Designing a minibinder against RimI

How does a small helical protein hold a surface where greasy leucines and methionines lie among acidic side chains and asparagines? Nonpolar groups favor burial, while polar groups need partners to replace the water they lose. This is the problem posed by our site on the bacterial ribosomal protein S18 acetylase RimI.

Target sequence: MILELATQLDFDAIITFYDDVTERTPEMATYARWSKGKHPTVEGIRAYIDEGSMYLYREEGNIVGAMAVTMYQGEDYHAIDWTQQVDDDKVAVIHILAVSPDAQGKGIGSEMIREAICLAQNNGMQAIRLDALASNTPAHRLYERLGLEYRGKQHLYAENTGWTDFYFFEYKNK

Starting binder, 76 residues: SEEEEEIEEMQEKIEEINKELKKALKDKDVTIEELEEFLARLKEMLEEATDRKNRLSLMALIQKVFRKIKKLKKAQ

The two are predicted to dock like this:
């Protein structure tokens, strides 16, 4: 599989992909609390595509994995006790990583995280970070296997979850 | 081999455009139009690239150009 950069021509296929993952992956409702139309939002996906942050994996013409990788962090990341303070525009963040229910068990999620790390390094980023709901223990295990380190939690409000805990992880360039 | 030669040729093109881009990104007078021309060139190169390392390098350069365009639009 080869990582692809999404374009506006991919928009409808990407929306369909996230709707499908949300509807057909019970773990998304339980662990990540994704819901159609609320998270990931259509507007958020469009913004990622428009800024060149949206990436895809395809098999035989079908999207089997997707994620956004931004080369900046948001304000919610400021409260975490990271190993080093890094300017917002020197931190890469992985968002909305998902794998098709039809393509589970093939290591696609692991490969996507490895590719995001490579993208961040090629952009000269000083840190790679992400967050996940505290309930999303399968994701936490995956991140830790790949060398990301838990750095802390925040109790935050999101429209799709209400008030809940988010765990924050970091990959340090060695 | 012919495949190895194509990969090396693309690698050289990436190094060349990266040098041009580094210069443009440090230029205080760079325009959004100039950056969009870089973006078009990089996207065309990405369509031609088949090697994983070259593709990742091109994707990173594309994101760097998008970020600069965004910064310039915010400053306007």
């Amino acid at each position: 599989m080869i990582l692809e950069l999404a374009t506006q021509l991919d928009f409808d296929a990407i929306i369909t992909f996230y709707d499908d993952v949300t509807e057909r992956t019970p773990e998304m409702a339980t662990y990540a609390r994704w819901s159609k139309g609320k998270h990931p939002t259509v507007e958020g996906i469009r913004a990622y595509i428009d800024e060149g942050s949206m990436y895809l994996y395809r098999e035989e013409g079908n999207i089997v994995g997707a994620m956004a990788v931004t080369m900046y962090q948001g304000e919610d990341y400021h409260a975490i006790d990271w190993t080093q303070q890094v300017d917002d525009d020197k931190v890469a963040v992985i968002h909305i990583l998902a794998v098709s229910p039809d393509a589970q068990g093939k290591g696609i999620g692991s490969e996507m995280i490895r590719e995001a790390i490579c993208l961040a390094q090629n952009n000269g980023m000083q840190a790679i970070r992400l967050d996940a709901l505290a309930s999303n223990t399968p994701a936490h295990r995956l991140y830790e296997r790949l060398g990301l380190e838990y750095r802390g939690k925040q109790h935050l409000y999101a429209e799709n979850t209400g008030w809940t805990d988010f765990y924050f992880f970091e990959y340090k360039n060695k | 081999s012919e495949e190895e030669e194509e990969i090396e040729e693309m690698q050289e093109k990436i190094e060349e455009i990266n040098k041009e881009l580094k210069k443009a990104l440090k230029d205080k007078d760079v325009t959004i139009e100039e950056l969009e021309e870089f973006l078009a060139r990089l996207k065309e190169m990405l369509e031609e690239a088949t090697d994983r390392k070259n593709r990742l390098s091109l994707m990173a350069l594309i994101q760097k150009v998008f970020r600069k365009i965004k910064k310039l639009k915010k400053a306007q």

All structures and outcomes here are computed, and none is measured. The starting binder meets the target mainly through helix 3. Residues belong to the binder unless marked as the target's.

1. Problem: Should we expect Met59Val, Gln63His and Lys70Leu to keep, gain or lose binding? Solution: Predicted binding falls sharply. In the starting helix 3, Met59 rests against target Leu3, Glu4, Tyr55 and Leu119, Gln63 hydrogen-bonds to target Gly52, Ser53, Tyr55 and Val69, and Lys70 forms a salt bridge with target Glu51. Leucine cannot keep that bridge, but the mutant has no reliable placement, so blame remains unassigned.

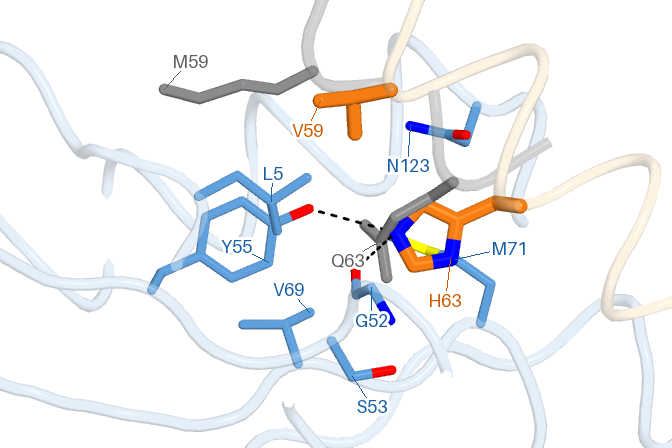
Gln63His and Met59Val near target Leu5, Gly52, Tyr55 and Met71, with old side chains gray, new ones orange and target residues blue. In every panel, a dashed line is a polar contact in that particular model; the text goes by what most predictions agree on, which may be fewer bonds.

2. Problem: Is predicted binding enhanced by Lys13Arg and Lys23Ala? Solution: No, it is essentially unaltered. Neither helix 1 position holds a lasting contact with the target, before or after. We stay with the starting design.

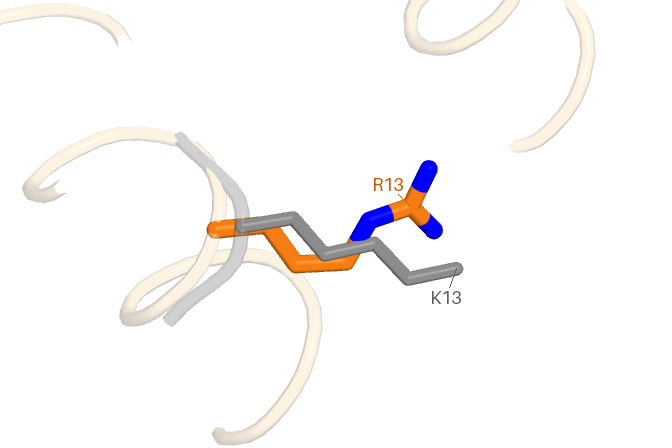
Lys13Arg, with no target residue close enough to draw.

3. Problem: Do Ser57Thr and Arg67Phe make the modelled binder stickier? Solution: No, far less sticky. On helix 3, Ser57 grazes target Asn122 and Arg67 lies against target Met71. A rigid ring may fit poorly where flexible arginine sits, but the mutant's position is uncertain and threonine could also contribute.

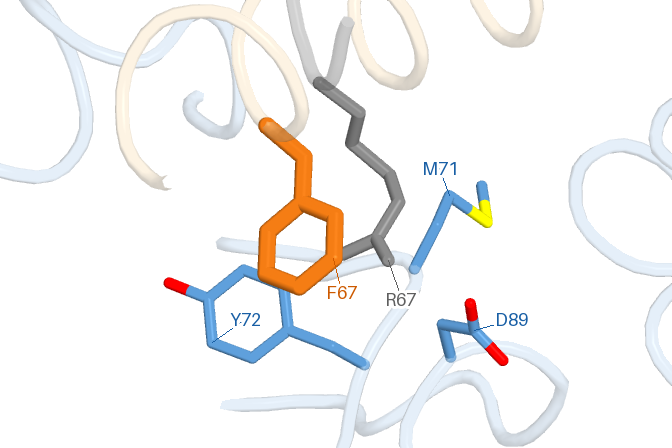
Arg67Phe with target Met71, Tyr72 and Asp89.

4. Problem: Is the Lys22Gln, Glu33Ala and Gln63Ser mutant expected to keep, gain or lose binding? Solution: It is predicted to gain, and becomes the best design so far. Positions 22 and 33, in helices 1 and 2, stay off the interface. Ser63 gives up glutamine's hydrogen bonds and only brushes target Met71 and Asn123. Perhaps burying the larger polar group costs more than its bonds repay, though the other mutations may share the credit.

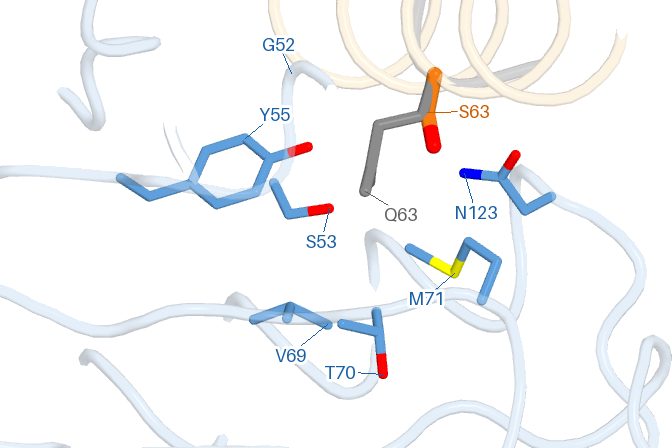
Gln63Ser with target Gly52, Ser53, Tyr55, Val69, Met71 and Asn123.

5. Problem: Is computed binding enhanced by Leu56Asn and Phe66Asn? Solution: No, it is greatly diminished. Leu56 lightly touches a target patch including Leu3, Cys118 and Leu119, while Phe66 covers target Glu51 and Gly52. No dependable complex emerges, plausibly because small polar amides replace nonpolar surface at two points along helix 3.

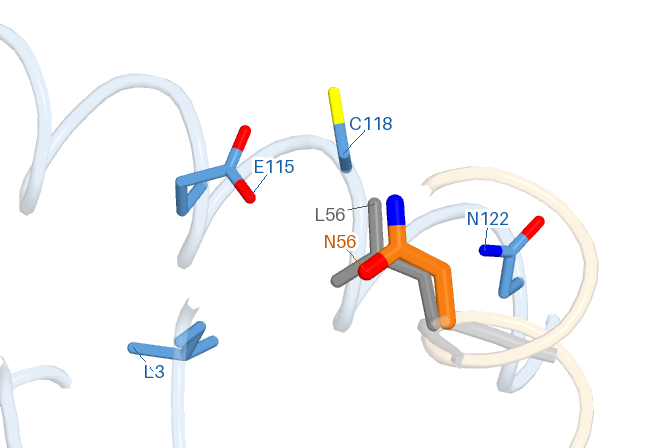
Leu56Asn laid onto the earlier design's pose, with target Leu3, Glu115, Cys118 and Asn122.

6. Problem: Do Ser57Met, Met59Leu and Lys64Met make this binder stickier? Solution: Yes, it is predicted to be stickier, and all three are carried forward. Met57 and Met64 settle against target Asn122 and Asn123 respectively, which their predecessors only grazed. Leu59 retains target Leu3 and Tyr55. Elsewhere, Arg52 gains a salt bridge to target Glu111 and Leu56 closes onto target Glu115 and Cys118, although positions 59 and 62 let go of target Leu5. Flexible methionines may help seat helix 3, but no mutation is tested alone.

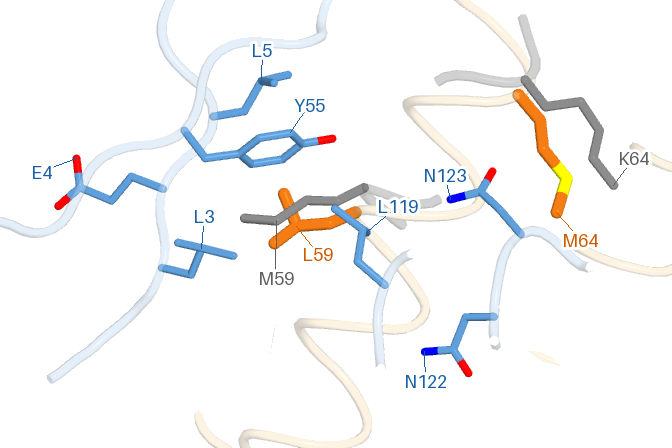
Met59Leu and Lys64Met with target Leu3, Tyr55, Asn122 and Asn123.

7. Problem: Would you expect Leu59Ala, Ala60Arg and Lys70Glu to keep, gain or lose binding? Solution: A large loss is predicted, with no trustworthy pose. Each change suggests a cause: alanine shortens the reach toward target Leu3 and Tyr55, arginine may crowd target Asn122, and glutamate puts a like charge where lysine paired with target Glu51.

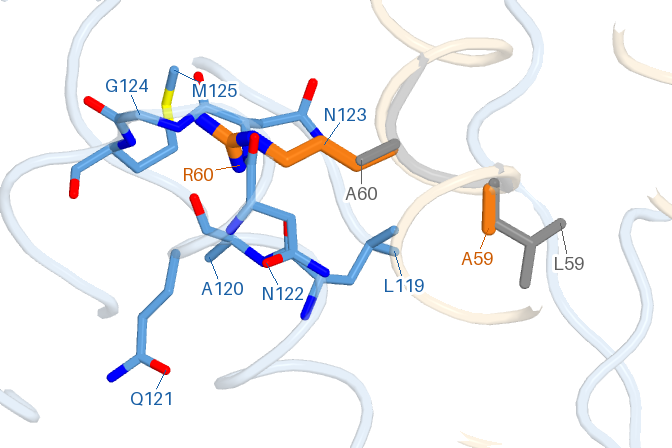
Leu59Ala and Ala60Arg overlaid on the earlier pose, with target Leu119, Asn122, Asn123 and Met125.

8. Problem: Is predicted binding enhanced by Glu5Arg, Glu44Ala and Phe66Tyr? Solution: No, it is about the same, and the mutations are not kept. Positions 5 and 44, in helices 1 and 2, do not engage the target. Tyr66 covers target Leu5, Glu51 and Gly52 just as phenylalanine does, suggesting that either ring serves.

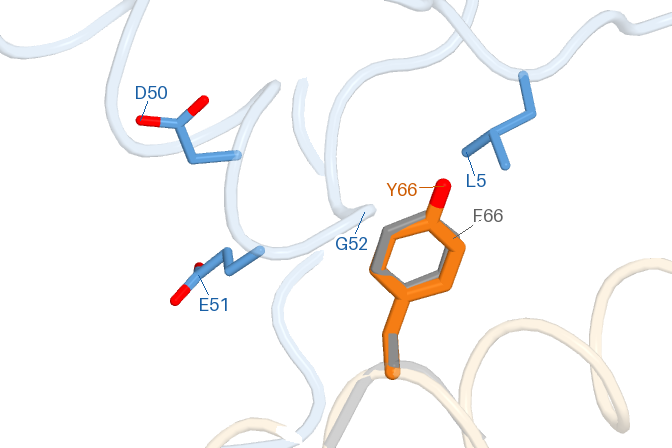
Phe66Tyr with target Leu5, Asp50, Glu51 and Gly52.

9. Problem: Do Arg55Met, Phe66His and Arg67Gly make the modelled binder stickier? Solution: No, much less sticky. Arg55 lies along target Ile2 and hydrogen-bonds to the backbone of target Leu3, while Arg67 similarly leans on target Met71 and bonds to target Asn123. Neither replacement offers a side-chain donor, and histidine makes the ring at 66 smaller and more polar. Any of these could explain why the mutant cannot be placed reliably.

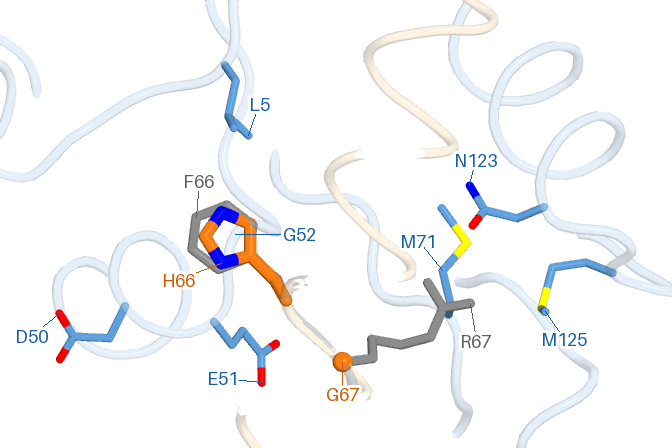
Phe66His and Arg67Gly overlaid on the earlier pose, with target Leu5, Glu51, Met71 and Asn123.

10. Problem: Are Arg55Trp, Leu56Asn and Lys70His expected to keep, gain or lose binding? Solution: They are expected to lose heavily. They replace side chains that bond to the target's Leu3 backbone, cover target Glu115 and Cys118, and pair with target Glu51. The new arrangement is uncertain. Leu56Asn again accompanies a large loss, but again it has company.

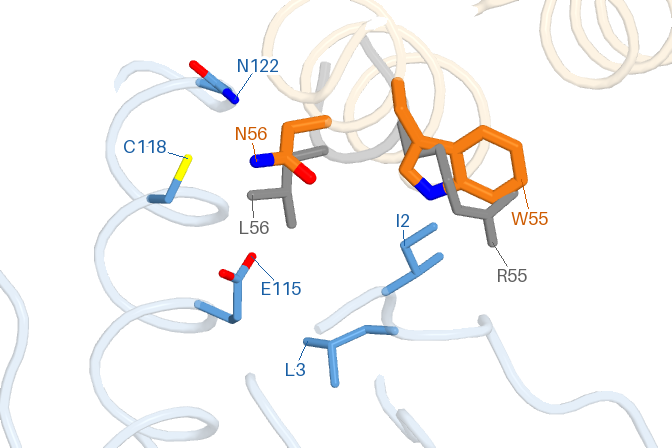
Leu56Asn and Arg55Trp with target Ile2, Leu3, Glu115 and Cys118.

11. Problem: Is computed binding enhanced by Ala60Leu, Met64Leu and Arg67Gln? Solution: No, it is strongly diminished. Ala60 sits against target Asn122, and both Met64 and Arg67 meet target Asn123. Branched leucines may fit this spot badly, and glutamine lacks arginine's reach and charge. Without a credible pose, these remain inferences.

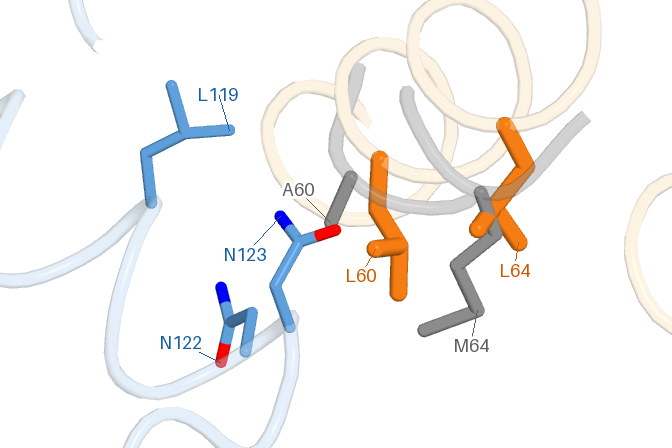
Ala60Leu and Met64Leu with target Leu119, Asn122 and Asn123.

12. Problem: Do Ser63Ala and Arg67Lys make this binder stickier? Solution: No, it is predicted to be less sticky. Both new side chains rest on target Met71, Lys67 bonds to the backbone of target Met71 and Asp89, and the Ala60 backbone gains a hydrogen bond to target Asn123. Arginine's bond to that asparagine disappears, which may matter. Added contacts do not guarantee a better design.

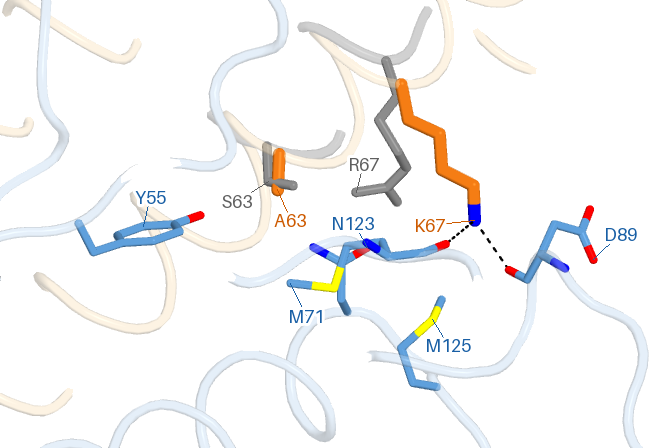
Arg67Lys and Ser63Ala with target Tyr55, Met71, Asp89 and Asn123.

13. Problem: Should Leu56His, Met57Val and Arg67Gly keep, gain or lose binding? Solution: Predicted binding drops steeply, leaving no well-defined complex. Histidine may sit poorly against target Glu115 and Cys118, valine may fall short of target Asn122, and glycine has no side chain to offer target Met71 or Asn123.

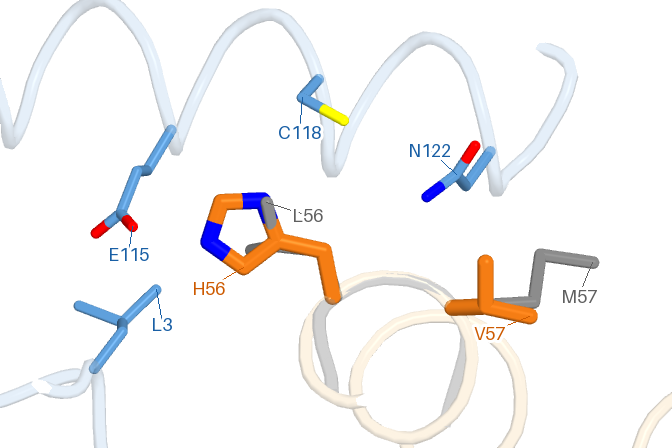
Leu56His and Met57Val overlaid on the earlier pose, with target Leu3, Glu115, Cys118 and Asn122.

14. Problem: Is predicted binding enhanced by Glu34Asp and Leu39Lys? Solution: Yes, it is enhanced, and this mutant becomes the best design so far. Neither helix 2 position touches the target consistently, before or after, so the contacts do not explain the gain.

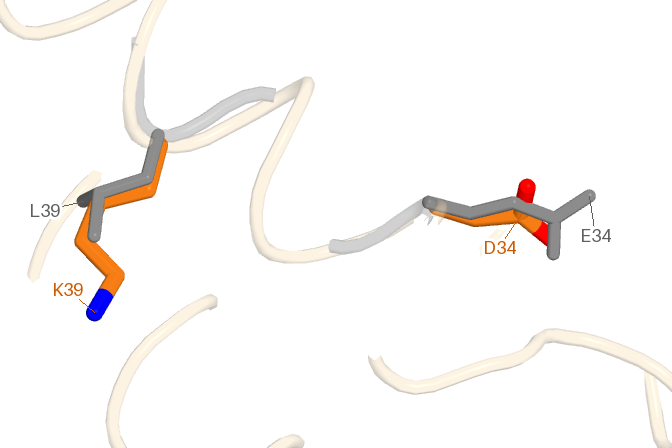
Glu34Asp and Leu39Lys, with no target residue near enough to show.

15. Problem: Do Glu16Ala, Leu46Val and Leu72Ile make the modelled binder stickier? Solution: No, about equally sticky, so they are set aside. These positions, one per helix, lack stable target contacts in both designs. Leu46 touches target Leu5 in the starting design, but that contact is already gone.

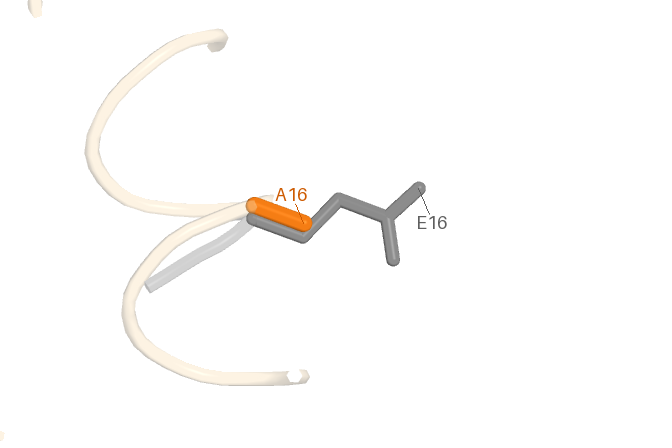
Glu16Ala, with no target residue within drawing range.

16. Problem: Would you expect Ile14Val, Glu16Ala and Val65Ala to keep, gain or lose binding? Solution: They are predicted to keep it, and are not adopted. Trimming these side chains in helices 1 and 3 seems tolerated, and none holds the target in either form.

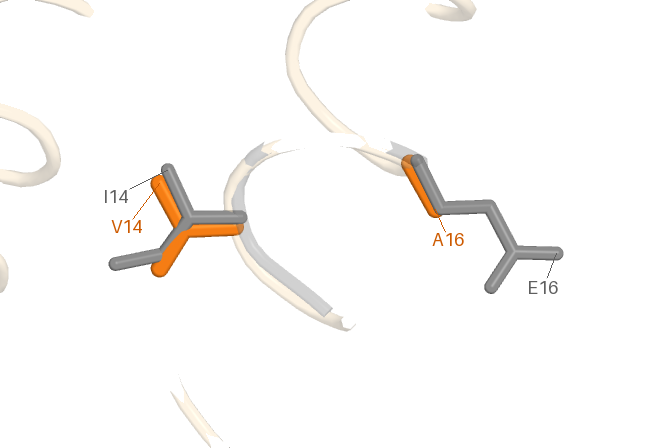
Ile14Val and Glu16Ala, with no target residue close enough to appear.

17. Problem: Is computed binding enhanced by Gln11Lys and Asp29Asn? Solution: No, it is essentially unaltered, and the best design so far stands. The changes, in helix 1 and a loop, make the binder more positive, but neither position finds a steady partner on the target.

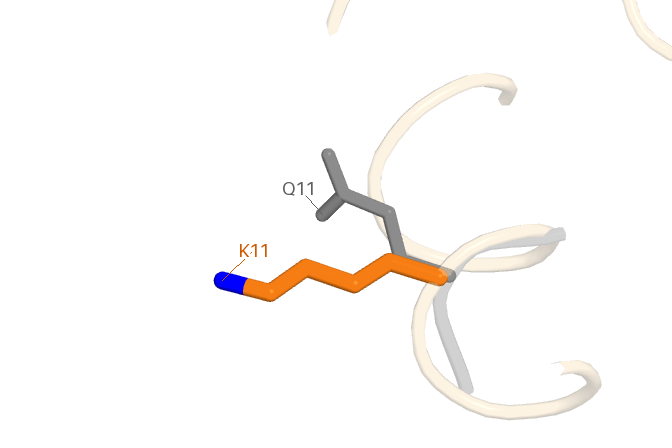
Gln11Lys, with no target residue near enough to draw.

The best design overall is mutant 14, which is predicted to bind far better than the start and has a confidently modelled interface. It carries Lys22Gln, Glu33Ala, Glu34Asp, Leu39Lys, Ser57Met, Met59Leu, Gln63Ser and Lys64Met.

Final sequence: SEEEEEIEEMQEKIEEINKELQKALKDKDVTIADLEEFKARLKEMLEEATDRKNRLMLLALISMVFRKIKKLKKAQ

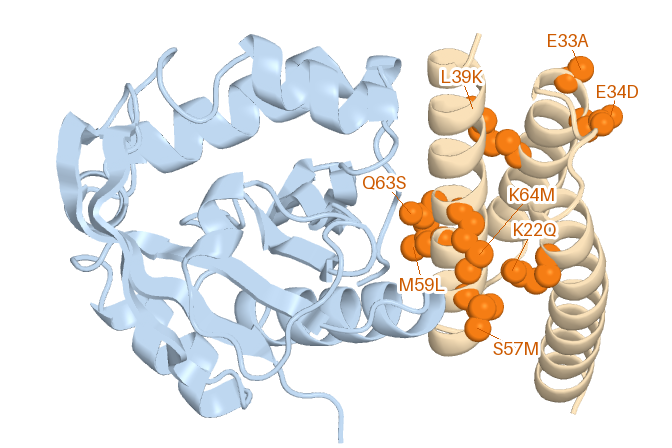
The final complex, with the target pale blue, the binder pale orange and side chains that differ from the start as orange spheres.

What, then, does RimI want? The predictions favor one helix with a largely nonpolar middle and positive charges toward both ends. Arg52 pairs with target Glu111 and Glu115, and Lys70 with target Glu51. Arg55 and Arg67 combine packing with hydrogen bonds, to the target's Leu3 backbone and Asn123 respectively. Between them, the favored residues are leucine at 56 against target Glu115 and Cys118, leucine at 59 against target Leu3, and methionines at 57 and 64 with a small alanine at 60 against target Asn122 and Asn123. Serine suits 63, and phenylalanine or tyrosine at 66 covers target Leu5, Glu51 and Gly52.

The predictions disfavor polar residues at 56, shorter side chains at 59, bulk at 60, asparagine or histidine at 66, and the tested replacements of Arg55, Arg67 and Lys70. Each warning comes from combined mutations, so individual blame is uncertain. Changes away from the binding face are mostly neutral in the predictions, though they can help.